Fitting a nanobody to the helices of a DUF4164 protein

The surface this nanobody covers is helical, with glycines and small hydrophobic patches set among arginines and acidic side chains. It belongs to a DUF4164 domain-containing protein from Alphaproteobacteria. All structures and outcomes here are computed rather than measured, and real binding may differ.

The target sequence, possibly one domain of the full protein: MSLSPHDFNLRNHCRSLRTEMAGVRSDLSRLETERSDLRQEWERITSERHDGATGDRLEAIKAEQGRLRGRINVSETLIRQANERLKALTNDWDISGCNRA

The starting nanobody, 116 residues long: QVQLQESGGGLVQPGGSLRLSCAASGDVSSIFYVGWYRQSPGKQRELVATIFSEGDTKHVYSVKGRFTISRENAKNAWYLQMNSLKPEDTGVYYCHALAPGDRQSWGQGTQVTVSS

This is the structural model for those sequences.
């Protein structure tokens, strides 16, 4: 059983899209878990600050909050980029007709 | 304030390698992370890789296994080793730093062209 050159190329393209979409989805899931963990740590240290930390401890908390904010910002950027990539791959999948292949 | 300067870009054939450098001056001890971004023709600037002040790194899916971000603390320098380059890696590469108070610093960029 063989495909025409056109059908063979379409099947390979759709398989490639499926593979990348699965990889991006897996990466997105990991990133979302990491963001959730970072947000929990942010809440914990922010609560300690709210509970009246002062002096050297307050300065340590402020520094840690800065580091956590930076990590959260990177996580949010990576998640946004992954979602944008997934949207582009989904559009290519639809335009290429991969549901029918 | 932190000033950043990229170098190491150029023209390379597919499958080739380049090492980008980002040199920093100013108050580098306050940097929370350094990231490499790239801007391909007709597209928005995208994050490629990040190294945090703690030393751990993140890479976007499309470059995992091919690109490696690293830091040389003694020289206030960061690097992006790019292996197995593809035409789709073509673009202007920028280094970016985040410091306290949401202060951001960007380099001027270095061109990477991957072409036969």
């Amino acid at each position: 059983m063989s495909l025409s050159p056109h059908d063979f190329n379409l099947r390979n393209h759709c398989r490639s899209l499926r593979t990348e979409m699965a990889g991006v989805r897996s990466d997105l899931s990991r990133l979302e878990t990491e963001r959730s963990d970072l947000r929990q740590e942010w809440e914990r240290i922010t609560s300690e600050r709210h509970d009246g930390a002062t002096g050297d401890r307050l300065e340590a908390i402020k520094a840690e909050q800065g580091r956590l904010r930076g990590r959260i910002n990177v996580s949010e950027t990576l998640i946004r980029q992954a979602n944008e990539r997934l949207k582009a791959l989904t559009n290519d999948w639809d335009i290429s007709g991969c549901n029918r292949a | 304030q932190v000033q950043l300067q990229e170098s190491g870009g150029g023209l390379v054939q597919p499958g080739g390698s380049l090492r980008l450098s980002c040199a920093a001056s100013g108050d580098v001890s306050s940097i929370f992370y350094v990231g490499w971004y790239r801007q391909s023709p007709g597209k928005q600037r995208e994050l490629v890789a990040t190294i945090f002040s703690e030393g751990d790194t993140k890479h976007v899916y499309s470059v995992k296994g091919r690109f490696t971000i690293s830091r040389e603390n003694a020289k206030n320098a960061w690097y992006l080793q790019m292996n197995s380059l593809k035409p789709e890696d073509t673009g202007v590469y920028y280094c970016h730093a985040l410091a306290p108070g949401d202060r951001q610093s960007w380099g001027q960029g270095t061109q990477v062209t991957v072409s036969s």

Residues are numbered sequentially along each chain, not by an antibody scheme. Each mutant makes one edit to the running best, which at first is the starting nanobody.

In terms of predicted binding, L98I, in the binder's CDR3 loop, is a step backward from the running best. The leucine only grazes target G70 and N73, and isoleucine makes no lasting contact at all. Binder Y33 also loses its packing against target G70, so branching next to the backbone may disturb the local fit.

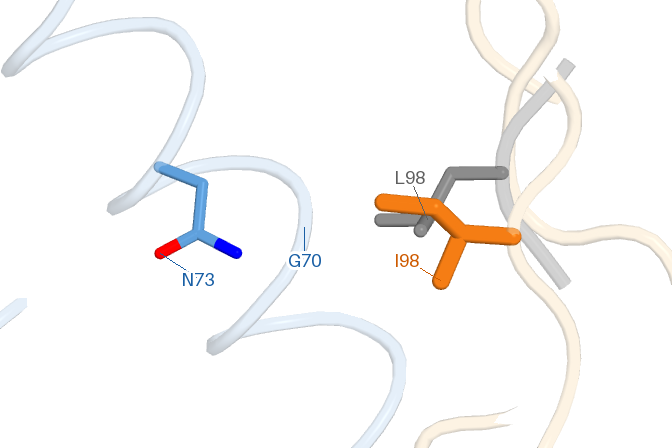
L98I beside target G70 and N73, with the old side chain gray, the new one orange and target residues blue. The close-ups each come from a single predicted structure, whose polar contacts are dashed; the discussion ignores those that don't recur across predictions.

Benchmarked against the running best, the CDR2 mutant F52W ranks far lower for predicted binding. Phenylalanine lies against target R71 and V74, whereas with tryptophan the nanobody cannot be placed confidently on the target. The larger ring may simply not fit.

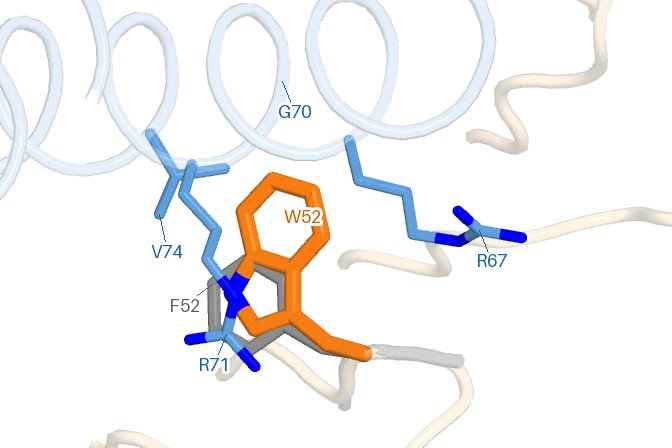
F52W laid onto the earlier design's pose, with target R67, G70, R71 and V74.

Predicted affinity following F52L turns out far lower. Leucine keeps the position hydrophobic, yet no reliable binding pose emerges. This suggests that target R71 and V74 need more than a greasy neighbor, perhaps the flat face of a ring.

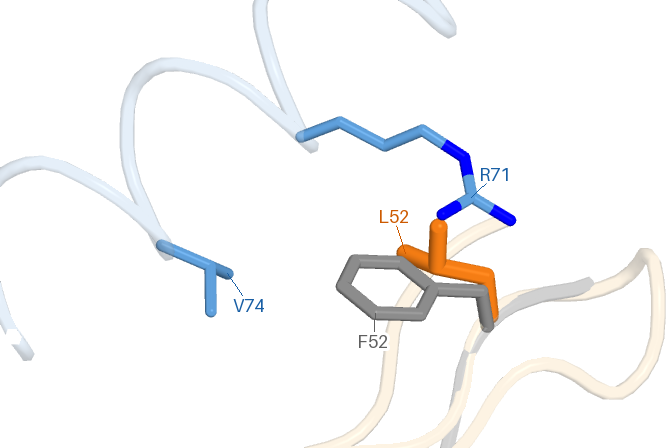
F52L laid onto the earlier design's pose, with target R71 and V74.

It seems that K58G, at the end of CDR2, is very unfavorable to modelled binding. Lysine forms a salt bridge with target E34 and packs against L78, while glycine loses the bridge and hardly reaches L78.

The change spreads, too. Binder Y33 comes off target G70, and framework L47 loses its packing with target L78 and its backbone hydrogen bond to Q81. New contacts from binder V60 to target Q81 and binder Y61 to target R85 evidently do not compensate.

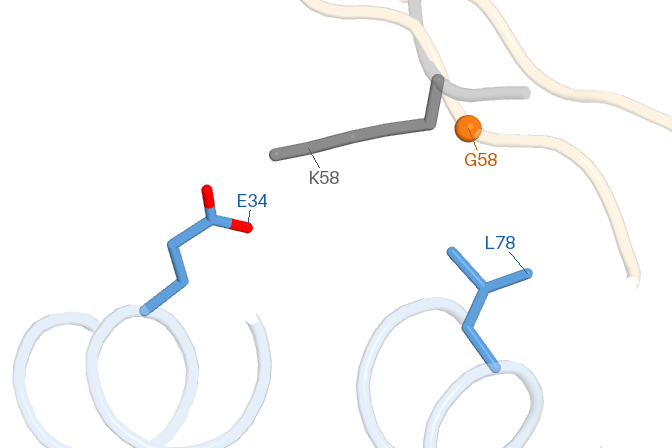
K58G with target E34 and L78.

For predicted binding, D56I in CDR2 is a large step backward. Aspartate pairs with the positive charge of target R71. Isoleucine cannot, which probably explains why the complex no longer has a well-defined pose.

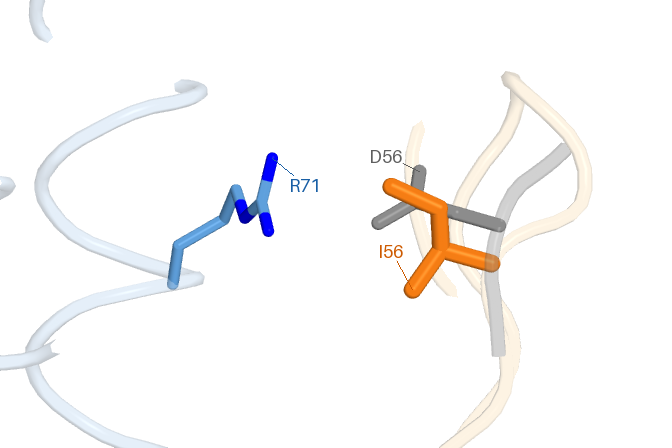
D56I with target R71.

Compared with the running best, the K58R mutant ranks lower for predicted binding. Arginine keeps the salt bridge to target E34 and the packing against L78, but brings its positive charge close to target R71. That repulsion is a plausible cost, and binder Y61 also loses contact with target G23.

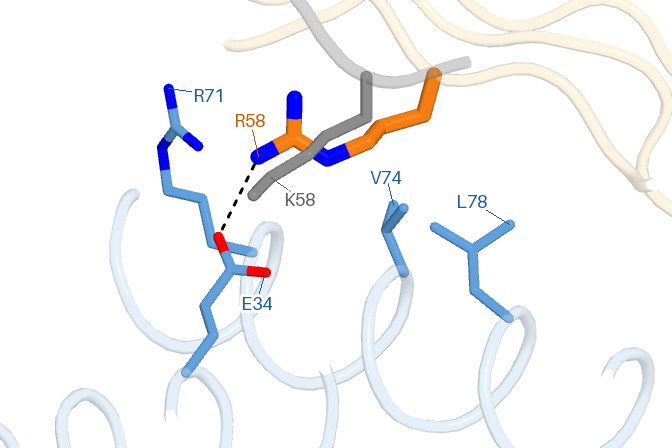
K58R with target E34, R71, V74 and L78.

Computed affinity after F52S comes out far lower. Small, polar serine offers little to replace the ring's packing on target R71 and V74, and the pose becomes uncertain. Taken with tryptophan and leucine, it points to a site that suits both the size and the shape of phenylalanine.

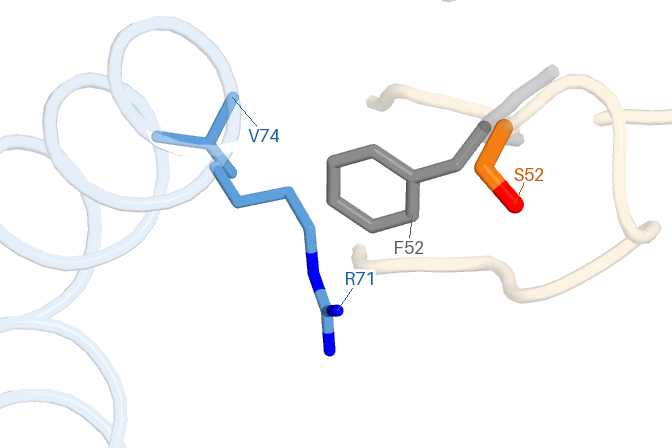
F52S with target R71 and V74.

Placed in the running best, the CDR2 edit T50D appears strongly unfavorable to predicted binding. Threonine rests on target V74, but the aspartate mutant finds no convincing placement. Pressing a charge against a valine likely strips away its water without offering a partner in return.

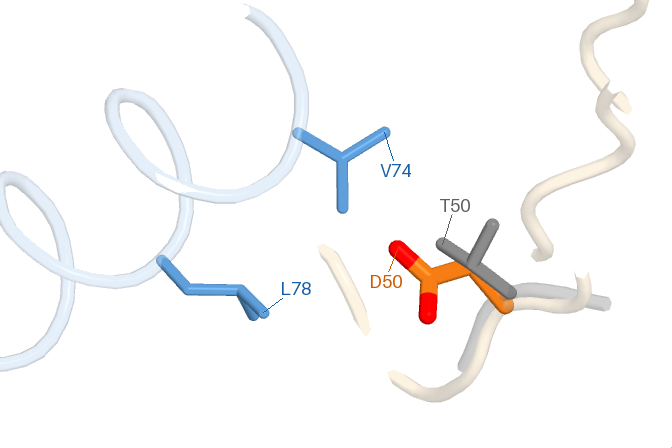
T50D laid onto the earlier design's pose, with target V74 and L78.

In terms of modelled binding, L98M is a setback. Leucine's faint touch on target G70 and N73 gives way to no steady contact. Like isoleucine, the flexible methionine seems unable to settle on this part of the helix.

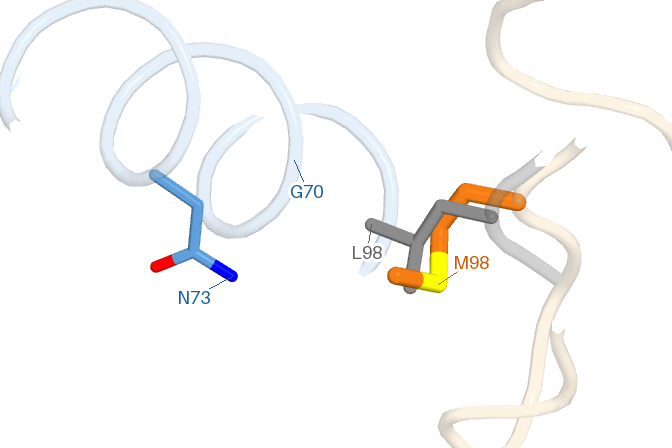
L98M with target G70 and N73.

Set against the running best, D56K ranks far lower for predicted binding. The salt bridge partner of target R71 becomes a positive charge, and no dependable pose remains. Repulsion may contribute, though the result with uncharged isoleucine suggests that losing the acid is damaging enough.

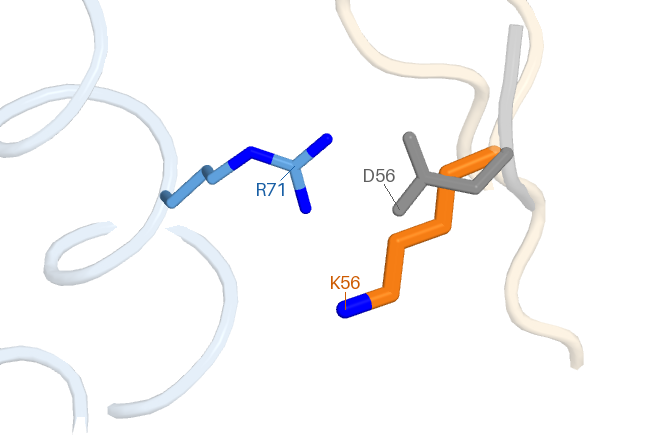
D56K laid onto the earlier design's pose, with target R71.

Expected affinity following E54Y, also in CDR2, turns out far lower. Glutamate packs against target R67 and forms a salt bridge with R71, while the tyrosine mutant has no clear position on the target. A ring can stack on arginine, but here that is apparently no substitute for a negative charge.

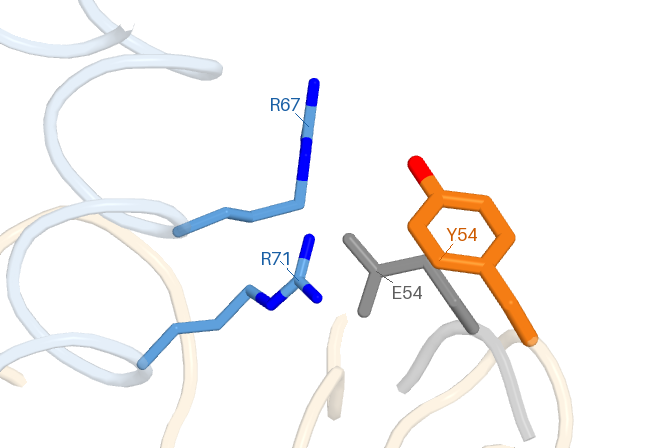
E54Y with target R67 and R71.

It seems that F32Y, in CDR1, is highly favorable to predicted binding. Tyrosine packs against target G66 and R67 just as phenylalanine does, so the contacts do not explain the gain. Its hydroxyl may better suit the polar surroundings of an arginine. This mutant becomes the running best.

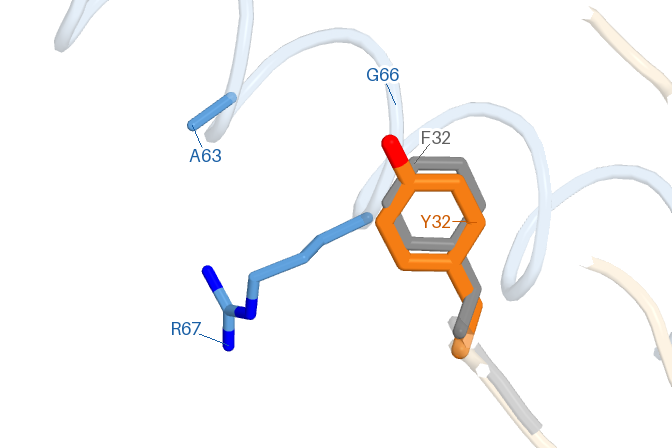
F32Y with target A63, G66 and R67.

In terms of predicted binding, the neighboring edit Y33F is a step down from the new running best. Either ring lies on target G70 and V74, so the contacts give no reason for the loss. The hydroxyl is the only chemical difference, which implies that it has some role beyond this packing.

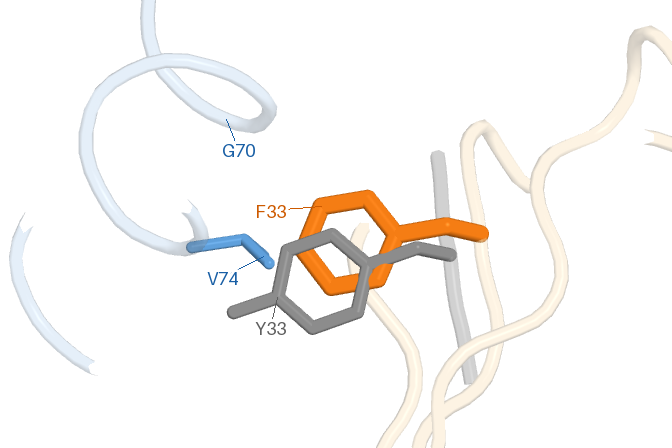
Y33F with target G70 and V74.

Benchmarked against the running best, E54M ranks far lower for modelled binding. In this design the glutamate forms salt bridges with target R67 and R71, and replacing it leaves the pose unresolved. Methionine has similar reach but, like tyrosine, no charge, so the acid is probably what matters.

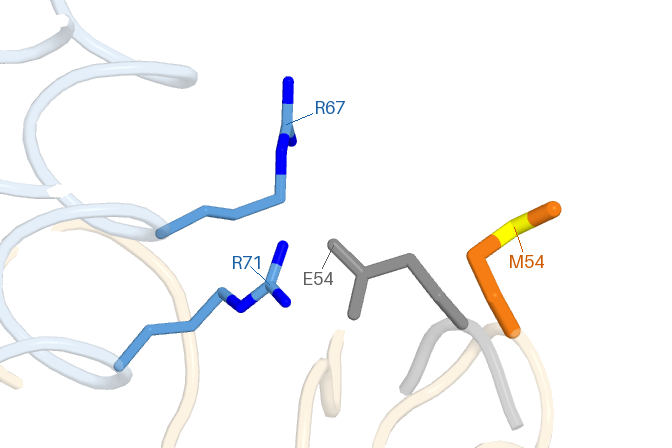
E54M with target R67 and R71.

Predicted affinity after L98Y turns out higher. Where leucine merely brushes target G70 and N73, tyrosine packs against R69 and G70. Glycine leaves the helix backbone exposed, and a broad ring can plausibly cover it in a way that leucine, isoleucine and methionine do not. L98Y joins F32Y in the running best.

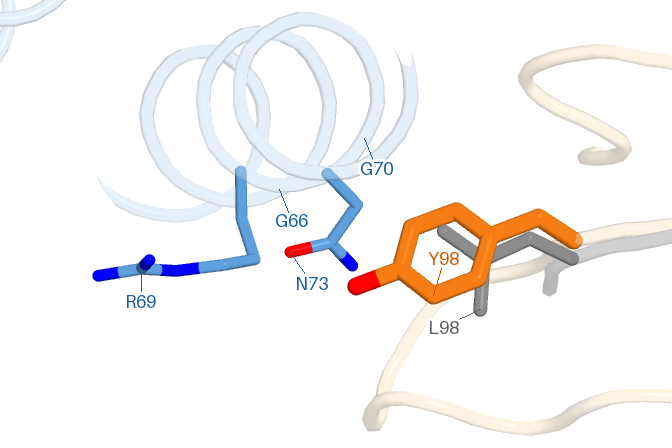
L98Y with target G66, R69, G70 and N73.

Placed in the running best, Y32T seems about neutral for predicted binding. Threonine only skims target G66 and R67, where tyrosine packs, but binder P100 gains contact with G66 and may make up the difference. Threonine and tyrosine also share a hydroxyl that phenylalanine lacks, hinting that polarity matters more here than a ring. The running best keeps Y32.

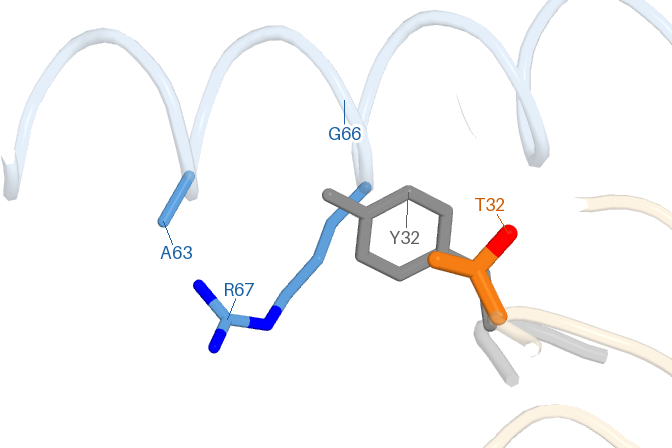
Y32T with target A63, G66 and R67.

The best design overall carries F32Y and L98Y. It ranks far above the start for predicted binding, and its interface is modelled with confidence.

Its sequence: QVQLQESGGGLVQPGGSLRLSCAASGDVSSIYYVGWYRQSPGKQRELVATIFSEGDTKHVYSVKGRFTISRENAKNAWYLQMNSLKPEDTGVYYCHAYAPGDRQSWGQGTQVTVSS

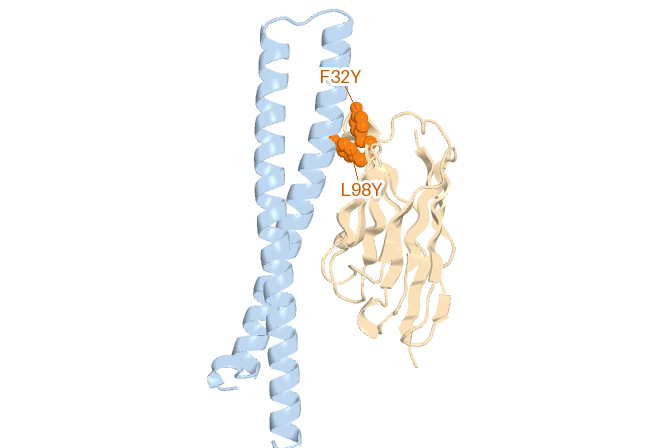
The whole final complex, with the target pale blue, the binder pale orange and the side chains that differ from the start as orange spheres.

Against this target, the predictions favor a CDR2 closely matched in charge and shape. That means acids at binder positions 54 and 56 facing the target's R67 and R71 patch, phenylalanine at 52 on target R71 and V74, threonine at 50 against target V74, and lysine at 58 reaching target E34 and L78. The framework adds contacts that no edit tests directly: binder L47 with target T77, L78 and Q81, binder Y61 with target E20, G23 and V24, and binder K64 with target D27, despite the like charge of R30 nearby.

Around target G66 and G70, the predictions favor tyrosines at binder positions 33 and 98, and either tyrosine or threonine at 32. They argue against phenylalanine at 32 or 33 and against isoleucine or methionine at 98. In CDR2, the things to avoid are removing or reversing the acidic charges, resizing the side chain at 52, putting an acid at 50, and trading K58 for glycine or even arginine.